# Changing a minibinder against FliS

The target is the flagellar secretion chaperone FliS from Amphritea.

Target sequence: MNRNLASQQYQKVSLNSALAHATPHQQVLMLMNGTLERIAAAKGAIERQDTELKGTCLSKAISILGGLQASLSDTENNEIAQNLDNLYIYMADTLMKANVESSVEKLDEVTQLMLEVKSAWEQIPAEHHNTQSPVEK

Starting binder sequence: MAELTPEERSLREAYEALRRSEGRLRERAEELWRRRREAGLPESPAELRRYYANYREGAERDPELQELYGPAFEAAREYFRRLAAAGQ

In silico complex, binder last:
Amino acid sequence: MNRNLASQQYQKVSLNSALAHATPHQQVLMLMNGTLERIAAAKGAIERQDTELKGTCLSKAISILGGLQASLSDTENNEIAQNLDNLYIYMADTLMKANVESSVEKLDEVTQLMLEVKSAWEQIPAEHHNTQSPVEK
Amino acid sequence: MAELTPEERSLREAYEALRRSEGRLRERAEELWRRRREAGLPESPAELRRYYANYREGAERDPELQELYGPAFEAAREYFRRLAAAGQ
């Protein structure tokens, strides 16, 4: 593996810099986008009657949703966490049903709902996107 | 009369911004679950969470997702923990 190609090193530094400066808020958006991308791929797989690819894409989307849900805190006492938890399990269940039924309609429903969650997440002002302290120890 | 630090104030403002947007999501979720009940699908979120007990662990068990998103899941967990604490 060659690490000293000038142009690739330059691009690698740019990508690593973006990842190193990704706020926690941006990283949540990456998870939401990852879910959306896999749903879109599953829609294409349904249209091509590629059942194996459909199943793989939806399994990945459901797993990302599970990780989003597992990242929530205090779901028993925090109203926001409770509502997100309820939405994520709805989406996961709907994707599982969409997989069984090969239902583009159910995929579109989850897509729209995720976009609504993402839009709400984007309402957090940019100045509040990075609230983690590296000295928390 | 403890004054909030800039970080604590920022977390509270982030929490409040999310809470305002979440109100619409709450109404959306209630409507979605109501429609399922009316269509003869009466499962609650609690029942589905028990039904899908393994789904929260799926990403941890998937090496590809851990390579792509492992740090993002960790960052999300810490951010939500701090937001929840700021909302008290």

All structures and outcomes here are computed rather than measured, so real binding may differ.

## p.Tyr15Leu

Q: What does p.Tyr15Leu, in the binder's first helix, do?

A: Computed binding stays about the same. Binder Tyr15 rests against target Ile80, while the smaller leucine only grazes it, which suggests that close packing here is dispensable. The starting design remains the parent sequence, the best so far and the basis for the next mutant.

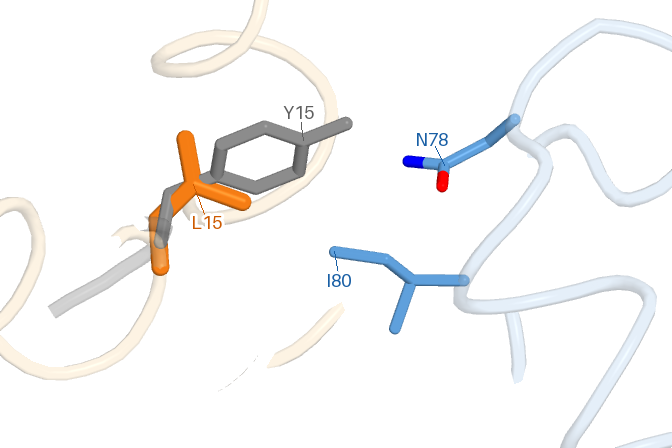
Binder change p.Tyr15Leu, with the old side chain in gray, the new one in orange, and target Asn78 and Ile80 in blue. Here and below, any dashes link polar atoms that lie close in one sampled model; a bond that most other predictions lack is treated as absent in the text.

## p.Leu25Phe + p.Leu48Met

Q: How does p.Leu25Phe + p.Leu48Met, in the first and second helices, fare?

A: Predicted binding is essentially unchanged, and the parent sequence stays. Binder Phe25 keeps leucine's contacts with target Leu87 and Val117, and trades Glu116 for Leu84 and Ala120. Binder Met48 lies against target Ile89 and Asp93, as leucine does. Both replacements are hydrophobic, which may explain why the pair is tolerated.

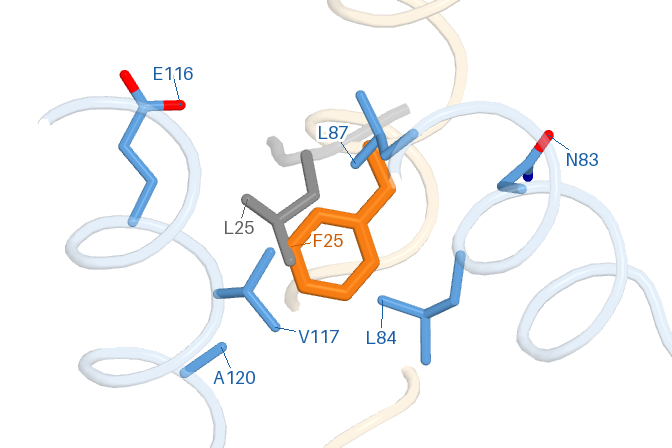
Binder change p.Leu25Phe with target Leu84, Leu87, Glu116, Val117 and Ala120.

## p.Leu83Val

Q: What follows from p.Leu83Val in the third helix?

A: Computed binding goes down, so the change is dropped. Binder Leu83 touches target Trp121, whereas valine finds no lasting contact, probably because it is too short to reach the ring. A salt bridge between binder Arg26 and target Glu79 also disappears.

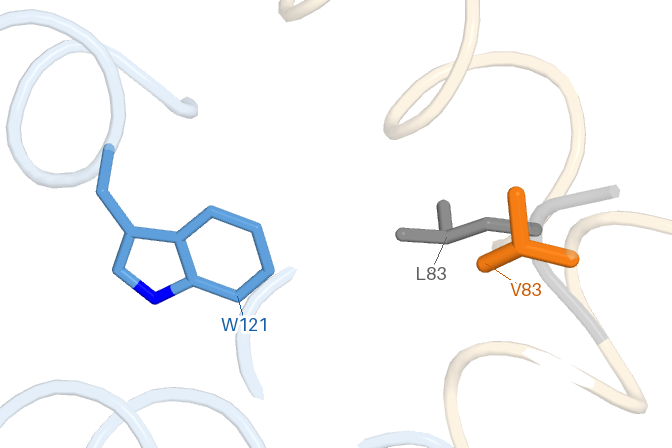
Binder change p.Leu83Val with target Trp121.

## p.Arg49Tyr + p.Tyr55Asn

Q: What happens with p.Arg49Tyr + p.Tyr55Asn, in the second helix and the loop after it?

A: The pair is predicted to destabilize the complex greatly and is discarded. In the parent sequence, Arg49 forms a salt bridge with target Asp85 and a hydrogen bond with Asn86. Binder Tyr55 nestles among target Gly66, Gln69, Ile89 and Ala92, hydrogen bonding to Gln69. The mutant cannot be placed reliably on FliS, so its contacts are unknown, and this result cannot separate the two changes.

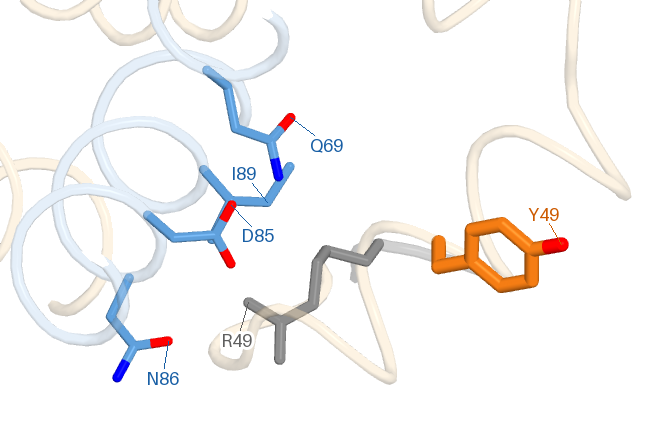
Binder change p.Arg49Tyr, with the mutant overlaid on the earlier pose, beside target Gln69, Asp85, Asn86 and Ile89.

## p.Leu48Arg + p.Tyr79Ile

Q: What is the effect of p.Leu48Arg + p.Tyr79Ile, in the second and third helices?

A: This mutant is expected to be a weaker binder and is set aside. Binder Arg48 keeps target Ile89 but exchanges packing against Asp93 for a hydrogen bond to Asn86. Binder Ile79 still meets target Pro24 and Trp121, yet lacks tyrosine's contact with His25 and its hydrogen bond to the His128 backbone. Either change could be responsible.

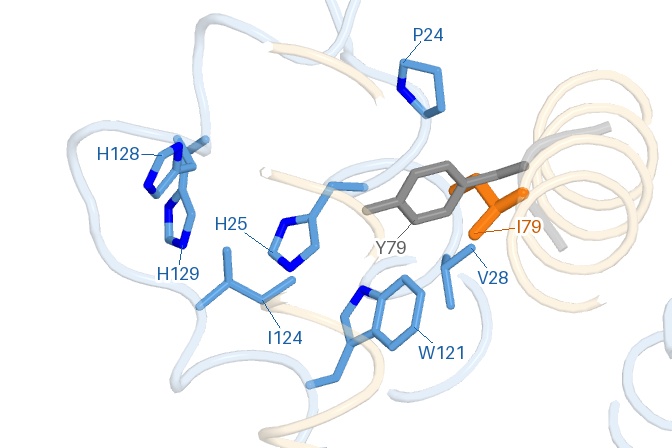
Binder change p.Tyr79Ile with target Pro24, His25, Trp121 and His128.

## p.Pro71Gln

Q: What does p.Pro71Gln do in the third helix?

A: Computed binding holds steady, and the parent sequence is retained. Binder Pro71 only brushes target Gln27, and glutamine is similarly tentative toward Leu19, Ala20 and Gln27. The position seems peripheral to the interface.

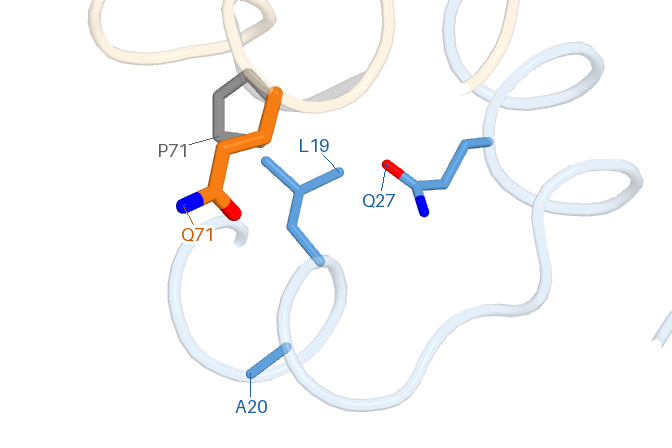
Binder change p.Pro71Gln with target Leu19, Ala20 and Gln27.

## p.Tyr69Arg

Q: How does the complex respond to p.Tyr69Arg in the third helix?

A: Computed binding goes down sharply, so tyrosine stays. Binder Tyr69 lies against target Leu31, Arg38 and Ile64 and hydrogen bonds to Arg38. No trustworthy arrangement emerges for the mutant. A plausible reason is that arginine brings a positive charge to a hydrophobic patch that already borders a positive side chain.

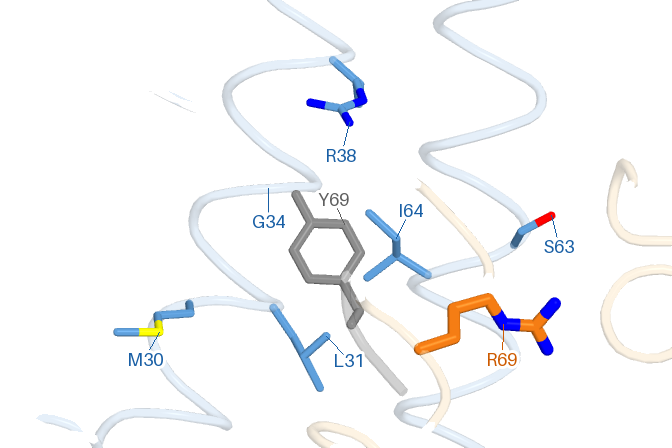
Binder change p.Tyr69Arg with target Leu31, Arg38 and Ile64.

## p.Ala59Trp

Q: What comes of p.Ala59Trp, in the loop before the third helix?

A: Computed binding goes up, and this mutant becomes the parent sequence. Binder Ala59 sits against target Ser63, while the much larger tryptophan only skims Ser63 and Gly67. The salt bridge from binder Arg26 to target Glu79 is lost as well. These contacts do not explain the gain.

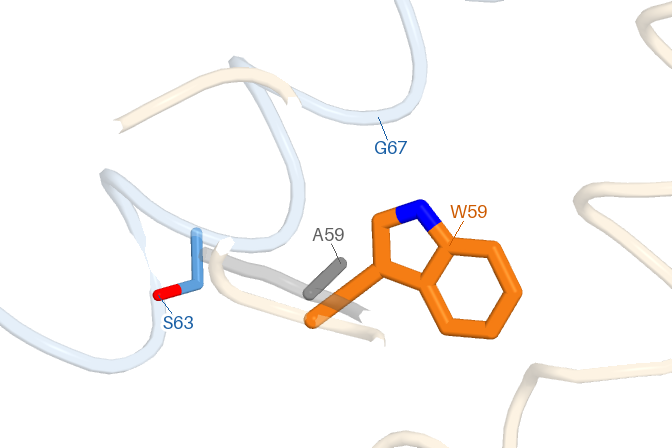
Binder change p.Ala59Trp with target Ser63 and Gly67.

## p.Tyr55Gln + p.Leu83Phe

Q: How does p.Tyr55Gln + p.Leu83Phe, in that loop and the third helix, fare?

A: A much weaker binder is expected, and neither change is kept. Binder Gln55 touches target Ile62 in place of tyrosine's broad packing and its hydrogen bond to Gln69. Binder Phe83, though hydrophobic, fails to hold leucine's contact with target Trp121. Both losses may contribute.

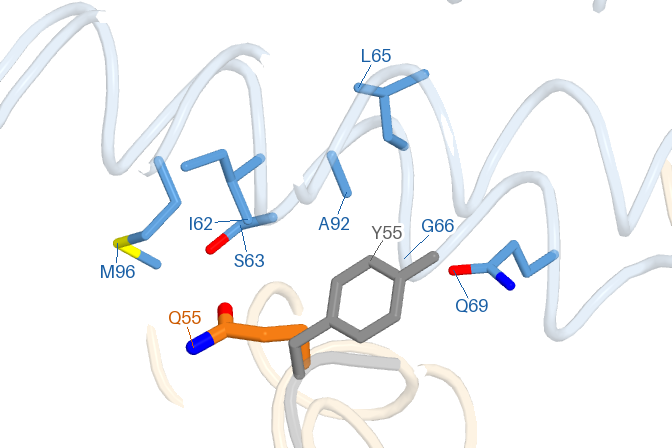
Binder change p.Tyr55Gln with target Ile62, Gly66, Gln69 and Ala92.

## p.Trp33Phe + p.Leu41Glu

Q: What happens with p.Trp33Phe + p.Leu41Glu, in the first helix and the loop after it?

A: The pair is predicted to stabilize the complex, and both changes join Trp59 in the parent sequence. Binder Phe33 lies against target Asn86 and Tyr90, giving up tryptophan's contact with Ile89 and its hydrogen bond to the Asn86 backbone. Binder Leu41 has no stable partner, but Glu41 forms a salt bridge with target Lys97. That lysine is near binder Arg36, so a negative charge may offset their repulsion. Neither change is tested alone, so the credit belongs to the pair.

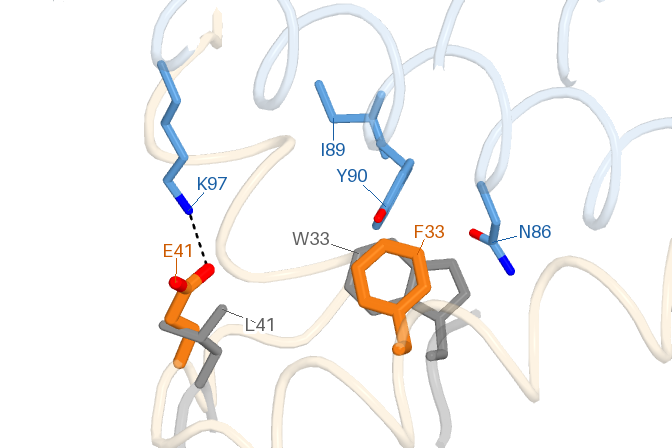
Binder changes p.Trp33Phe + p.Leu41Glu with target Asn86, Ile89, Tyr90 and Lys97.

## p.Glu22Phe + p.Tyr55Ala

Q: What follows from p.Glu22Phe + p.Tyr55Ala, in the first helix and the loop before the third?

A: Computed binding goes down steeply, and the parent sequence stands. Binder Phe22 removes glutamate's like-charge encounter with target Glu79 and meets Ile80, Asn83 and Leu84. Binder Ala55 touches only target Ile62, abandoning tyrosine's site between Gln69 and Ile89. Every mutant lacking Tyr55 fares far worse, which points to that ring as an anchor, although each also carries a second change.

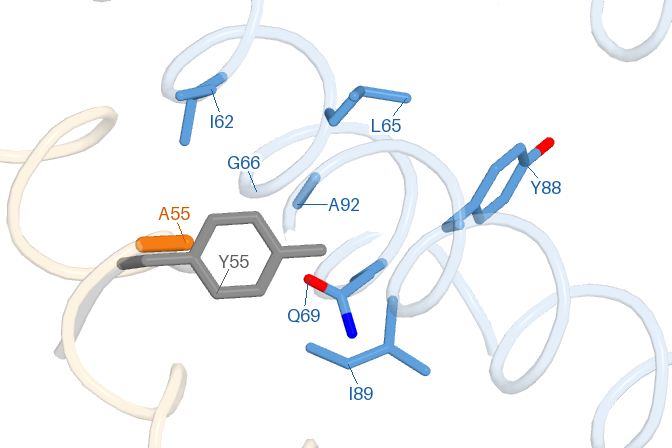
Binder change p.Tyr55Ala with target Ile62, Leu65, Gly66, Gln69, Ile89 and Ala92.

## p.Phe80Tyr

Q: What is the effect of p.Phe80Tyr in the third helix?

A: The change is predicted to destabilize the complex and is not adopted. Binder Phe80 fits against target Leu72, Ser73, Ala81 and Trp121. Tyrosine keeps Leu72 and Trp121 but swaps the others for Ser71. Its added hydroxyl gains no hydrogen bond to the target and may suit this largely nonpolar site poorly.

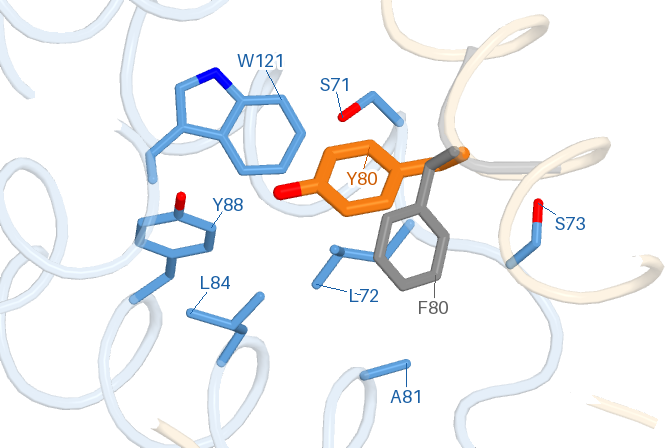
Binder change p.Phe80Tyr with target Ser71, Leu72, Ser73, Ala81 and Trp121.

## p.Glu67Val

Q: What does p.Glu67Val do in the third helix?

A: Predicted binding hardly moves, leaving the parent sequence as it is. Binder Glu67 has no consistent contact with FliS, while valine leans on target Lys12. An added contact does not necessarily improve a design.

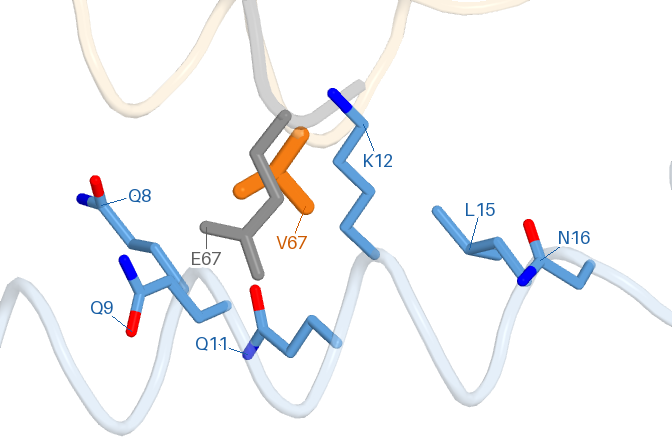
Binder change p.Glu67Val with target Lys12 and neighbors including Gln11 and Leu15.

## p.Arg49Tyr

Q: How does p.Arg49Tyr, in the second helix, fare on its own?

A: Computed binding is about level, and the change is not carried forward. Binder Tyr49 rests on target Gln69, replacing arginine's interactions with Asp85, Asn86 and Ile89. The salt bridge therefore appears replaceable. This also casts suspicion on p.Tyr55Asn in the earlier pair, though the parent sequence now differs.

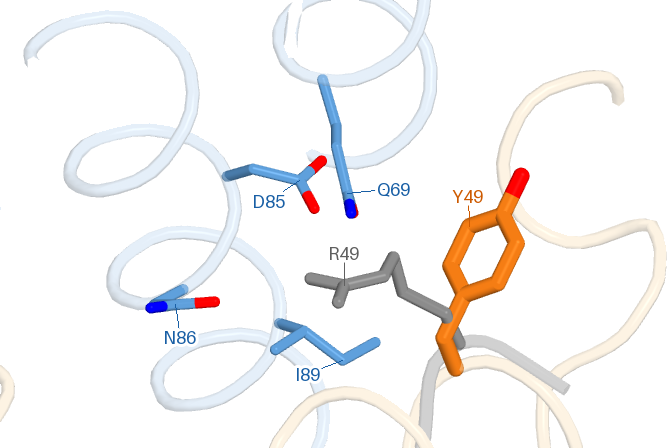
Binder change p.Arg49Tyr with target Gln69, Asp85, Asn86 and Ile89.

## p.Leu83Pro

Q: What comes of p.Leu83Pro in the third helix?

A: The mutant is expected to be a far weaker binder and is dropped. Like valine and phenylalanine here, proline loses target Trp121. It also lacks the backbone hydrogen that a helix needs for its bonding, which may explain why it costs more than valine. Farther away, binder Ser10 loses its hydrogen bond to target His128, and binder Tyr15 parts from target Asn78 and Ile80.

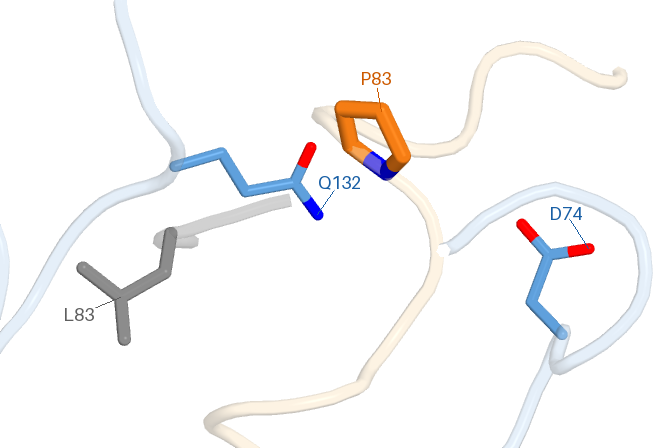
Binder change p.Leu83Pro, with the old binder overlaid on the new pose, beside target Asp74 and Gln132.

## p.Leu11Ala + p.Arg49Gln

Q: What happens with p.Leu11Ala + p.Arg49Gln, in the first and second helices?

A: Computed binding goes down, so neither change stays. Binder Ala11 loses leucine's contact with target Thr131. Binder Gln49 keeps target Ile89 and hydrogen bonds to Gln69 and Asp85, but cannot form the salt bridge. Since tyrosine is tolerated at position 49, lost charge alone is an unlikely explanation. The shorter side chain at 11 may matter, but its effect is not isolated.

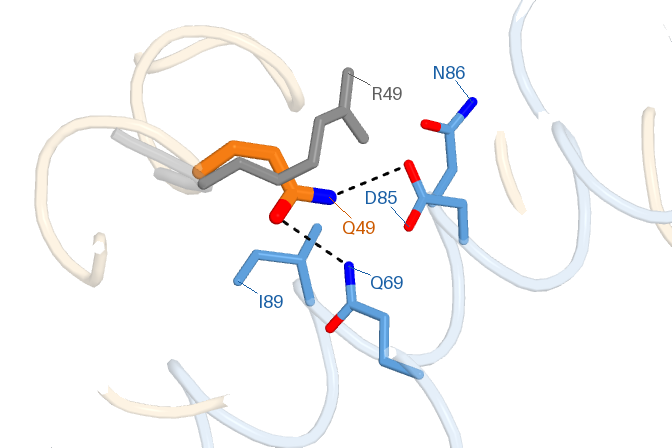
Binder change p.Arg49Gln with target Gln69, Asp85, Asn86 and Ile89.

## p.Phe73Tyr

Q: How does the complex respond to p.Phe73Tyr in the third helix?

A: Tyrosine is predicted to destabilize it, so phenylalanine remains. Binder Phe73 contacts target Leu31, Ile64 and Gly67, whereas Tyr73 lies against Gly67, Ala70 and Ser71. The ring may leave the hydrophobic patch because burying a hydroxyl there is costly. Neighboring binder Ala72 also loses target Leu31.

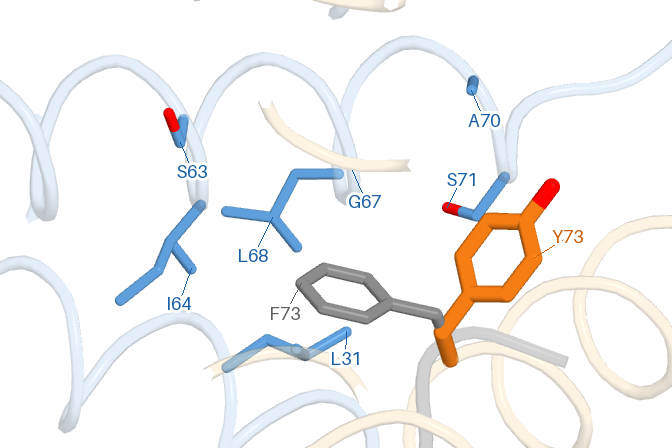
Binder change p.Phe73Tyr with target Leu31, Ile64, Gly67, Ala70 and Ser71.

## p.Trp33Phe + p.Leu41Glu + p.Ala59Trp

The best design overall carries these three changes. It is expected to be a much stronger binder than the starting design, and its interface is predicted with confidence.

Final binder sequence: MAELTPEERSLREAYEALRRSEGRLRERAEELFRRRREAGEPESPAELRRYYANYREGWERDPELQELYGPAFEAAREYFRRLAAAGQ

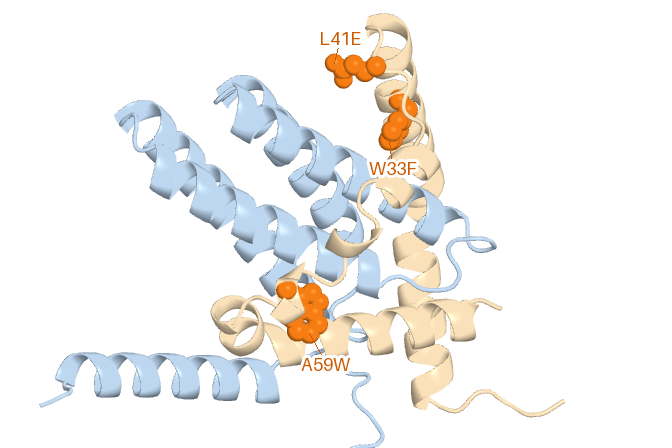
The whole final complex, with the target in pale blue, the binder in pale orange, and the side chains from p.Trp33Phe + p.Leu41Glu + p.Ala59Trp as orange spheres.

## What FliS wants from a binder

The predictions favor a third helix with a closely fitted aromatic and hydrophobic face. Binder Tyr69 and Phe73 cover target Leu31 and Ile64, with the tyrosine also hydrogen bonding to Arg38, while binder Phe80 and Leu83 meet target Trp121. In the preceding loop, binder Tyr55 appears to anchor the site between target Gln69 and Ile89, although that evidence comes from paired changes.

They also favor tryptophan at binder position 59, for unclear reasons, and the combination of Phe33 against target Tyr90 with an acidic Glu41 near target Lys97. Binder positions 15, 49, 67 and 71 each tolerate a replacement without benefit, as do 25 and 48 when both stay hydrophobic.

On the binder, the predictions argue against arginine at 69, an added hydroxyl at 73 or 80, and valine or especially proline at 83. Less directly, they disfavor giving up the ring at 55 for a smaller side chain, whether polar or nonpolar.